# Nanobody design against a Streptomycetaceae anti-sigma factor antagonist

Target, an anti-sigma factor antagonist from Streptomycetaceae: MSPMEQNLDVEVEIHDPSTAVVTIQGELDVDTATLLHHHLANQALHGRRHLVLDLSAVGFMDSSGLNVLIRATRETRATGGDLHLAAPTPQVAKLFDLTGLSLTTAVHEDVEAALTALKGAGTPT

Starting nanobody, numbered sequentially along the chain: QVQLVESGGGLVQAGGSLRLSCAASGFTVSNSAIWWYRQAPGKEREWVAAISVNGTTTWYADSVKGRFTISRDNAKNTVYLQMNSLKPEDTAVYYCNVIRIDPLYYLLEYWGQGTQVTVSA

This is the structural model for those sequences.
Amino acid sequence: MSPMEQNLDVEVEIHDPSTAVVTIQGELDVDTATLLHHHLANQALHGRRHLVLDLSAVGFMDSSGLNVLIRATRETRATGGDLHLAAPTPQVAKLFDLTGLSLTTAVHEDVEAALTALKGAGTPT
Amino acid sequence: QVQLVESGGGLVQAGGSLRLSCAASGFTVSNSAIWWYRQAPGKEREWVAAISVNGTTTWYADSVKGRFTISRDNAKNTVYLQMNSLKPEDTAVYYCNVIRIDPLYYLLEYWGQGTQVTVSA
Repeated sequence: MSPMEQNLDVEVEIHDPSTAVVTIQGELDVDTATLLHHHLANQALHGRRHLVLDLSAVGFMDSSGLNVLIRATRETRATGGDLHLAAPTPQVAKLFDLTGLSLTTAVHEDVEAALTALKGAGTPT
Repeated sequence: QVQLVESGGGLVQAGGSLRLSCAASGFTVSNSAIWWYRQAPGKEREWVAAISVNGTTTWYADSVKGRFTISRDNAKNTVYLQMNSLKPEDTAVYYCNVIRIDPLYYLLEYWGQGTQVTVSA
């Protein structure tokens, strides 16, 4: 586990019984995408149907990183919940805009906006 | 079969211009985000320019801003990279890359074979 975590750190805060905030630091690429997916799947296994991914400390993302975010969105919605992205760096936000990921997955300025959207009018039906 | 074929590379003197083409078959460029990447000898692949799925947003690396222009011709199913004011540092193999997110939330990614650009001092 330690060698796989050298350039990606994942911390999980349980916001409430069905919602977790997952803070990601480092680079999302072919070497680290599986680690992130493992953490997100564990949250779903433990009943968190709503996920907020804090991307404020993600300095790099490639297509493997995009793929894990798209996959996690698909898997979270399959449980009746949703996955929201928060605080992408300018480089990562531009990647989301260019690929159209923001048309698929909700992107917010910060974690509080994402949490508000999950509790309010943006709550999945 | 999906194919991406780059062309238009070559040898050019510093200050010169080249236009790279990326011709797509087996899918339409109008529904895809498209990048130009480059890889110089001994360096990691780096992205250079991109055009968004709907074509309204472009992006350029700081090292090429103002010199390179990405464009898309949907009728010819082709993406272009116009490279002006070329510098020796622009010497690399240039690749086009396509990313699509399908309606079932799967990411599809395709790469071309690359075209060599060499800029002499």

All structures and binding changes here are computed predictions, not experimental observations.

## The CDR2 and CDR3 contacts

The first variant changes the nanobody's threonine 57 to asparagine and leucine 107 to valine. According to the prediction, it binds far worse than the starting design. Originally, Thr57 hydrogen-bonds to target Asp97 and touches Leu98, while Leu107 rests on target Leu66 and Asn67. The variant has no reliable pose, and either substitution could be responsible.

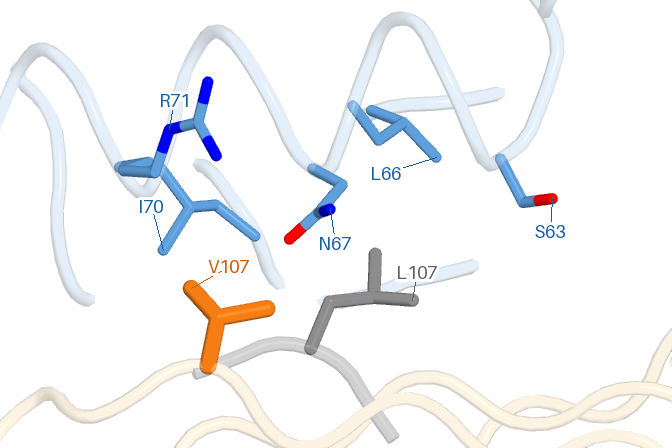
Leucine 107 to valine near target Leu66 and Asn67, with the old side chain gray, the new one orange and target residues blue. Here and below, any dashes link polar atoms that lie close in one sampled model; the discussion ignores those that don't recur across predictions.

With isoleucine 51 to alanine and serine 52 to threonine, predicted binding is stronger, and this variant becomes the current lead. Position 51 gives up only a marginal contact, while Thr52 adds target Lys94 to serine's contact with Leu98. The nanobody also shifts: its Trp35 gains target Met61, Asp62 and Leu66, while its Ala33 and Ala50 lose contacts. Neither substitution can be credited alone.

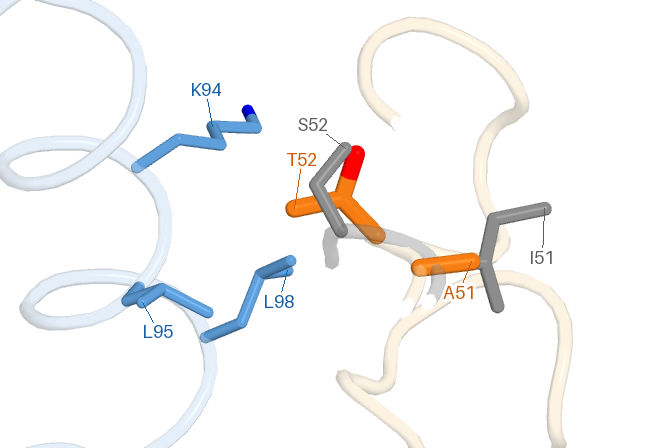
Serine 52 to threonine and isoleucine 51 to alanine near target Lys94 and Leu98, with the old binder laid onto the new pose.

Threonine 52 to lysine with tyrosine 105 to leucine is a predicted improvement, and both are carried forward. Lys52 keeps target Leu98 and forms a salt bridge with Asp97, plausibly a useful charge match. Leu105 retains tyrosine's contacts with target Arg74 and Thr104 but loses a hydrogen bond to Arg77. The pose shifts again, undoing Trp35's new contacts and restoring the backbone hydrogen bond from nanobody Val53 to target Leu98.

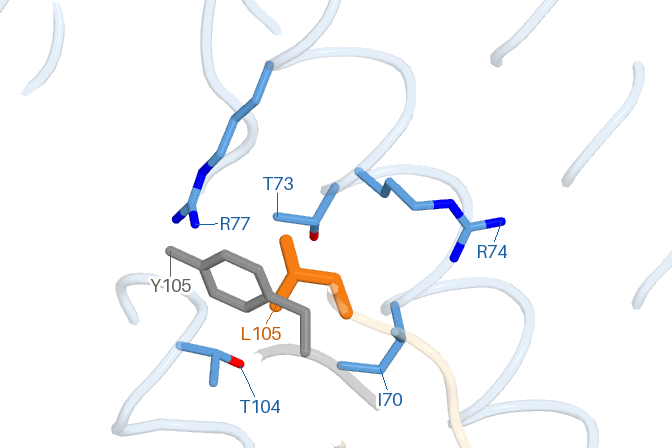
Tyrosine 105 to leucine beside target Arg74, Arg77 and Thr104.

For alanine 50 to serine with leucine 107 to glycine, the computed effect on binding is strongly unfavorable. No dependable pose emerges. Serine puts a polar group where Ala50 meets the hydrophobic target Leu98, and glycine removes the side chain covering target Leu66 and Asn67. Either could be costly.

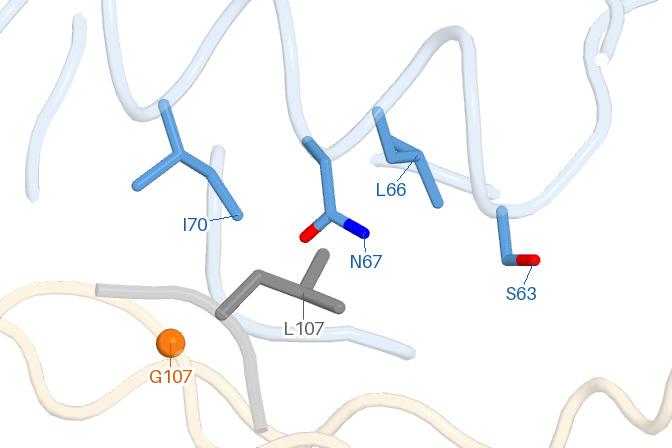
Leucine 107 to glycine near target Leu66, Asn67 and Ile70.

## CDR1 and the surface around target Leu98

The tryptophan 35 to glutamine variant is predicted to bind better and becomes the current lead. In CDR1, the indole ring lies against target Leu95 and Leu98, whereas glutamine touches only Leu98. Three other nanobody residues gain target contacts: Ala33 with Leu98, Trp59 with Asp97, and Ile99 with Thr99. Removing the bulky ring may let the surrounding surface settle closer.

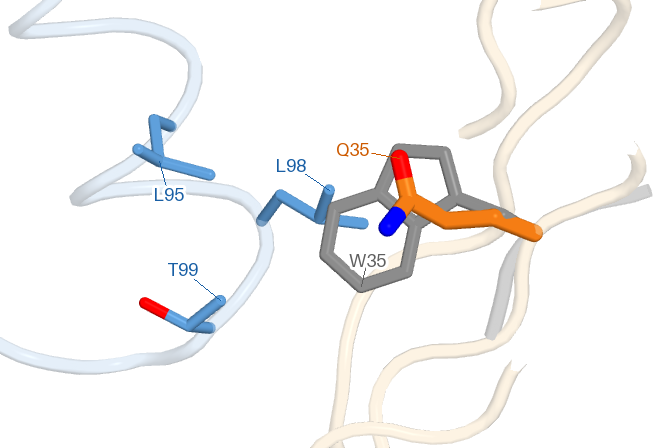
Tryptophan 35 to glutamine beside target Leu95, Leu98 and Thr99.

With valine 53 to proline and leucine 105 to phenylalanine, modelled binding is much weaker than in the current lead. Proline lacks a backbone NH, and position 53 loses both its hydrogen bond to target Leu98 and its packing on Thr99. Nanobody Ala33 and Lys52 each lose a contact too. Phe105 trades target Arg77 for Ile70. The broken hydrogen bond is a plausible cause, though proline is not tested alone.

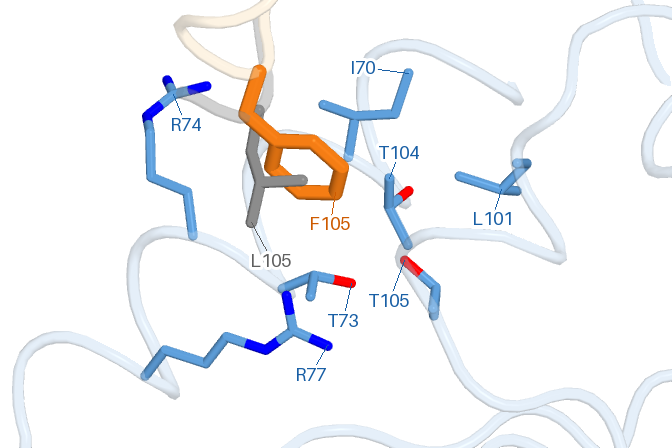
Leucine 105 to phenylalanine among target Ile70, Thr73, Arg74 and Arg77.

Alanine 33 to serine with isoleucine 34 to leucine amounts to a predicted setback. Ser33 touches target Leu98 and Thr99 just as alanine does, and position 34 loses only a glancing contact with Leu98. These small differences do not explain the result.

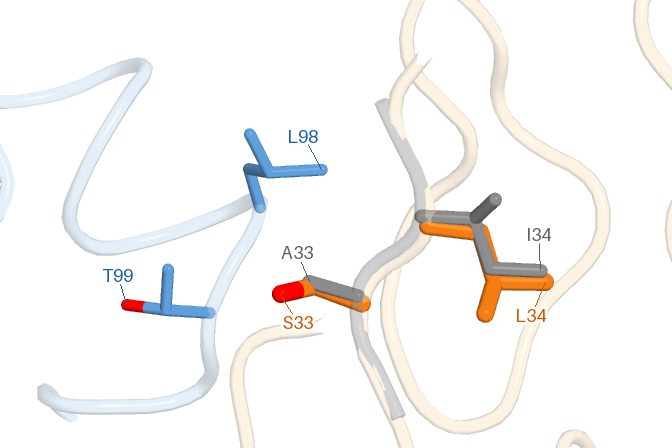
Alanine 33 to serine and isoleucine 34 to leucine near target Leu98 and Thr99.

The predicted effect of isoleucine 34 to valine with glutamate 109 to threonine is unfavorable. Neither new residue holds a steady target contact. In CDR3, Glu109 hydrogen-bonds to target Ser63, and threonine is probably too short to do so, although position 34 may share the blame.

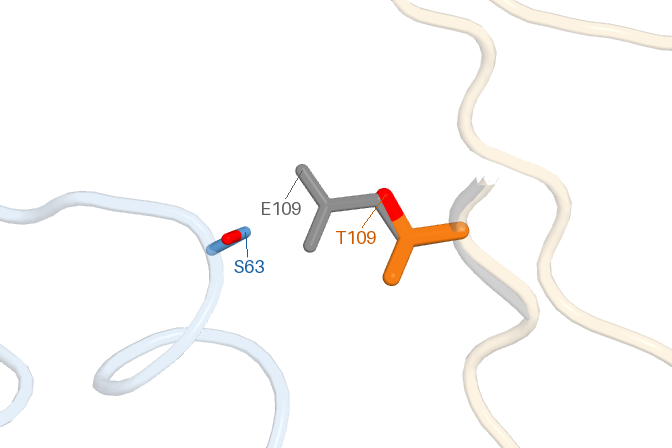
Glutamate 109 to threonine near target Ser63.

According to the prediction, the glutamine 35 to valine variant binds far worse than the current lead. Valine no longer reaches target Leu98, nanobody Ala33 loses Leu98, and Trp59 loses Asp97. Framework Trp47 picks up target Leu95 and Leu98, apparently without compensating. Position 35 seems to need more reach than valine and less bulk than tryptophan.

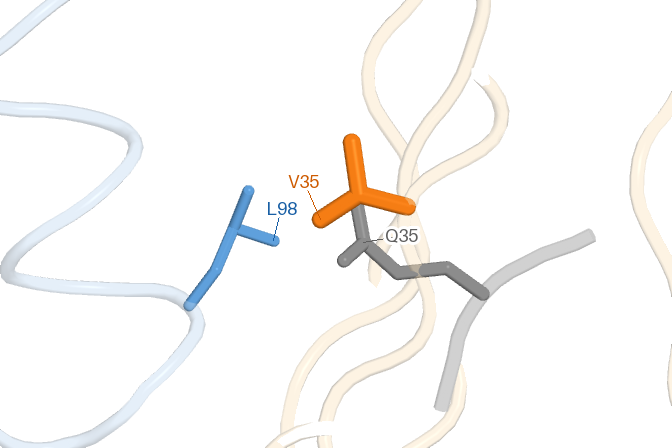
Glutamine 35 to valine beside target Leu98.

With alanine 33 to valine and isoleucine 34 to leucine, the computed interaction is much weaker. Val33 still meets target Leu98 and Thr99, but Leu34 makes no steady contact, and nanobody Gln35, Trp59 and Ile99 all lose contacts. The earlier Ser33 variant also carries Leu34 and suffers less, suggesting that valine's branched side chain holds its neighbors off the target.

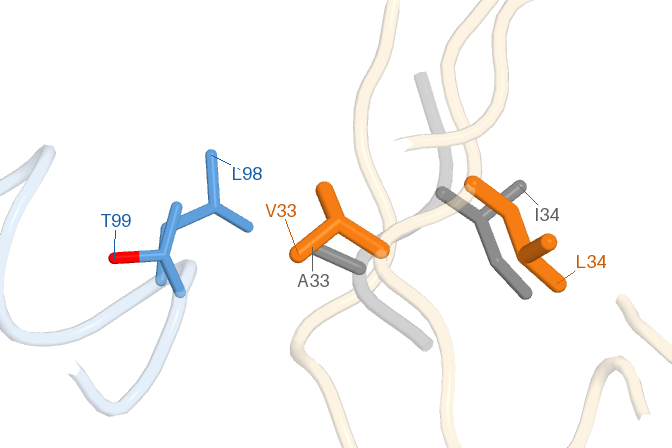
Alanine 33 to valine and isoleucine 34 to leucine near target Leu98 and Thr99.

## CDR3 along the target helix bearing Ile70

Leucine 105 to glycine is a predicted setback. The backbone hydrogen bond to target Arg74 survives, but the packing against Thr73, Arg74, Arg77 and Thr104 disappears. Leucine therefore appears to contribute through its side chain, probably by covering the nonpolar parts of these polar residues.

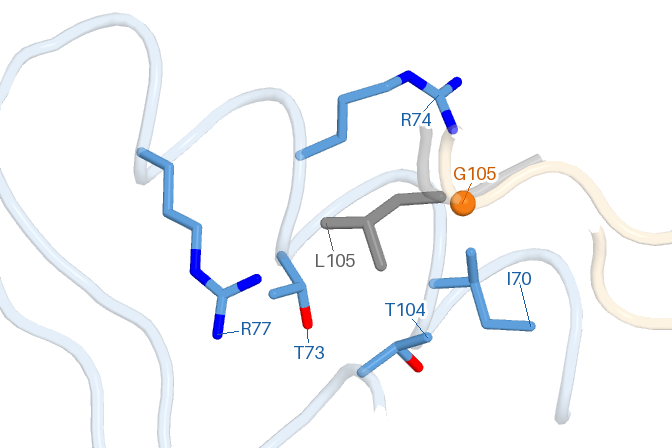
Leucine 105 to glycine beside target Thr73, Arg74, Arg77 and Thr104.

For leucine 107 to phenylalanine, the modelled effect is strongly unfavorable. The ring keeps target Leu66, Asn67 and Ile70 and adds Thr99 and Leu101, and the backbone gains a hydrogen bond to Asn67. Meanwhile, nanobody Ile101 loses target Thr99. The extra contacts do not account for the outcome, though the ring may crowd its neighbor.

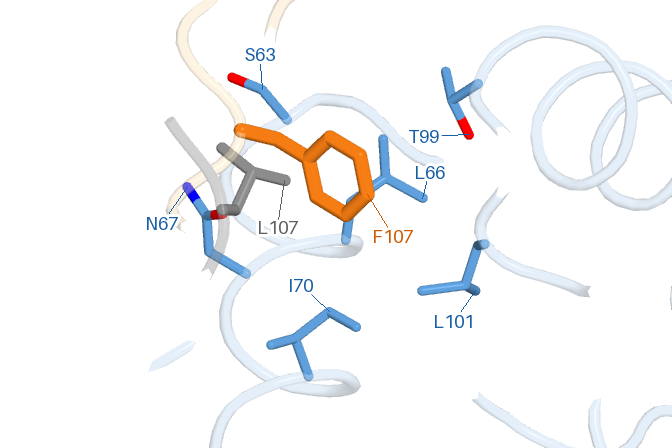
Leucine 107 to phenylalanine among target Leu66, Asn67, Ile70, Thr99 and Leu101.

The variant combining isoleucine 101 to arginine and glutamate 109 to asparagine is predicted to bind far worse. Its placement on the target is uncertain. Nanobody Ile101 normally sits against target Ile70, Thr99 and Leu101, a largely nonpolar patch that probably suits a charge poorly. Shortening Glu109 may also sacrifice the hydrogen bond to target Ser63.

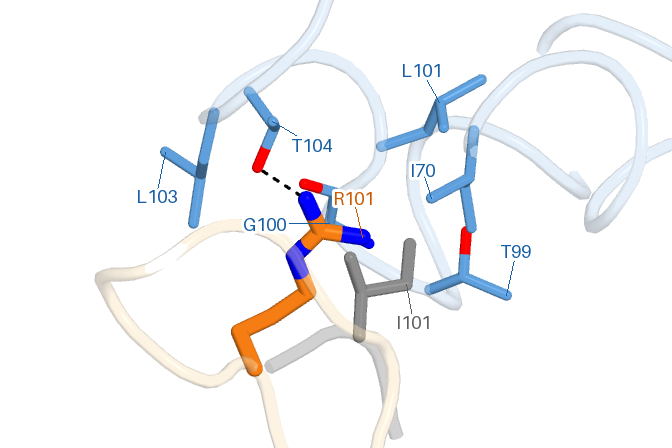
Isoleucine 101 to arginine near target Ile70, Thr99 and Leu101.

With valine 53 to isoleucine and leucine 105 to lysine, binding is expected to be much weaker. Ile53 preserves valine's contacts. Lys105, however, only grazes target Ile70 and Arg74 and loses the backbone hydrogen bond, while nanobody Tyr106 also leaves Arg74. Repulsion between lysine and the target's Arg74 and Arg77 is a likely contributor.

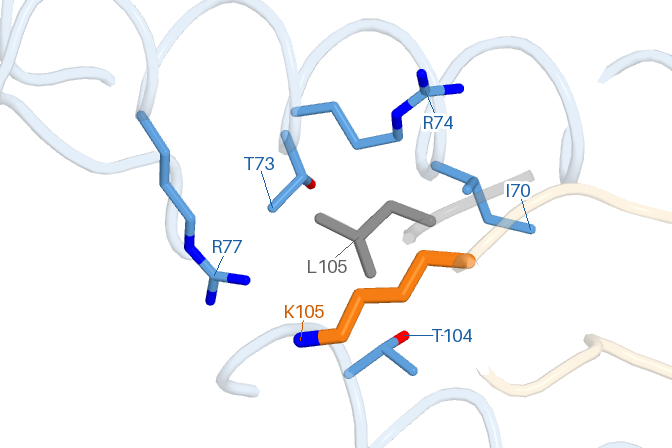
Leucine 105 to lysine near target Ile70, Arg74 and Arg77.

## CDR2 and its neighbors at target Asp97 and Leu98

Alanine 50 to leucine is a large predicted setback, leaving no trustworthy pose. Alanine's methyl group already touches target Leu98, so there is probably no room for a larger side chain, even a hydrophobic one.

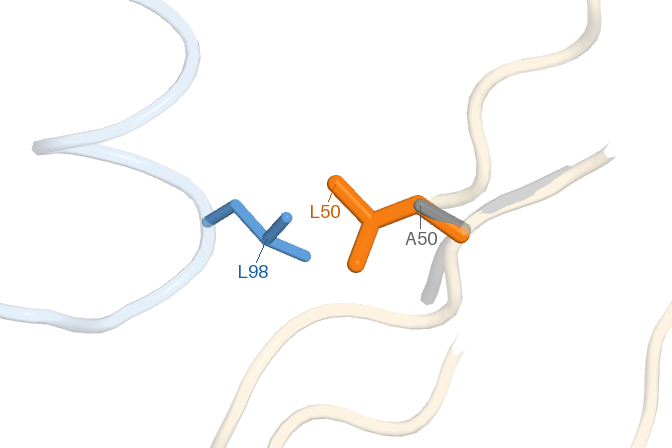
Alanine 50 to leucine beside target Leu98, with the variant laid onto the earlier pose.

The computed effect of lysine 52 to tyrosine with leucine 107 to phenylalanine is strongly unfavorable. The complex cannot be placed with confidence. Tyrosine cannot reproduce lysine's salt bridge to target Asp97, but Phe107 is already damaging alone, so tyrosine's own cost is unclear.

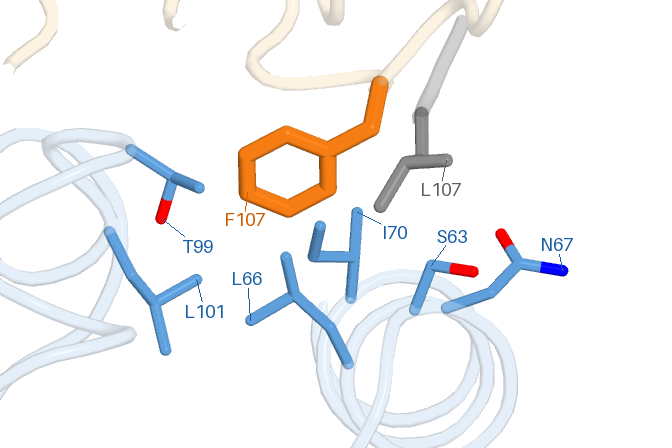
Leucine 107 to phenylalanine near target Leu66, Asn67 and Ile70, with the variant laid onto the earlier pose.

According to the prediction, alanine 33 to tryptophan with lysine 52 to arginine binds far worse than the current lead. Again there is no reliable pose. Arginine keeps the positive charge that pairs with target Asp97, so the likelier problem is tryptophan's bulk where alanine meets Leu98 and Thr99, although the two are not separated.

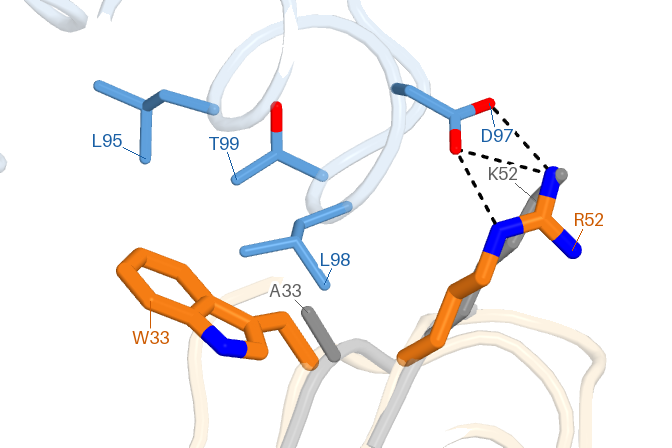
Alanine 33 to tryptophan and lysine 52 to arginine near target Asp97, Leu98 and Thr99.

## The whole interface

The best design carries tryptophan 35 to glutamine, isoleucine 51 to alanine, serine 52 to lysine (by way of threonine) and tyrosine 105 to leucine. It has a confidently modelled interface and is predicted to bind far better than the starting nanobody.

Final sequence: QVQLVESGGGLVQAGGSLRLSCAASGFTVSNSAIQWYRQAPGKEREWVAAAKVNGTTTWYADSVKGRFTISRDNAKNTVYLQMNSLKPEDTAVYYCNVIRIDPLLYLLEYWGQGTQVTVSA

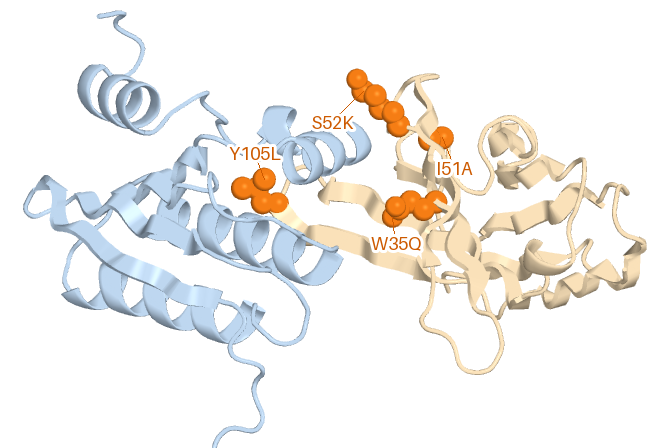
The final complex, with the target pale blue, the nanobody pale orange and side chains that differ from the start as orange spheres.

Around target Leu98 and Thr99, the predictions favor a close fit: alanine at nanobody positions 33 and 50, glutamine at 35, and Val53 with its backbone hydrogen bond. At target Asp97, the favored design supplies a salt bridge from Lys52 and packing from Trp59.

In CDR3, the predictions favor medium-sized aliphatic side chains: Ile101 against target Ile70, Thr99 and Leu101, Leu105 by target Arg74 and Arg77, and Leu107 over target Leu66, Asn67 and Ile70. Nanobody Glu109 adds a hydrogen bond to target Ser63.

Single substitutions argue against leucine at nanobody position 50, tryptophan or valine at 35, glycine at 105 and phenylalanine at 107. Paired substitutions argue more tentatively against bulk at 33, proline at 53, positive charge at 101 or 105, and shorter side chains at 107 or 109.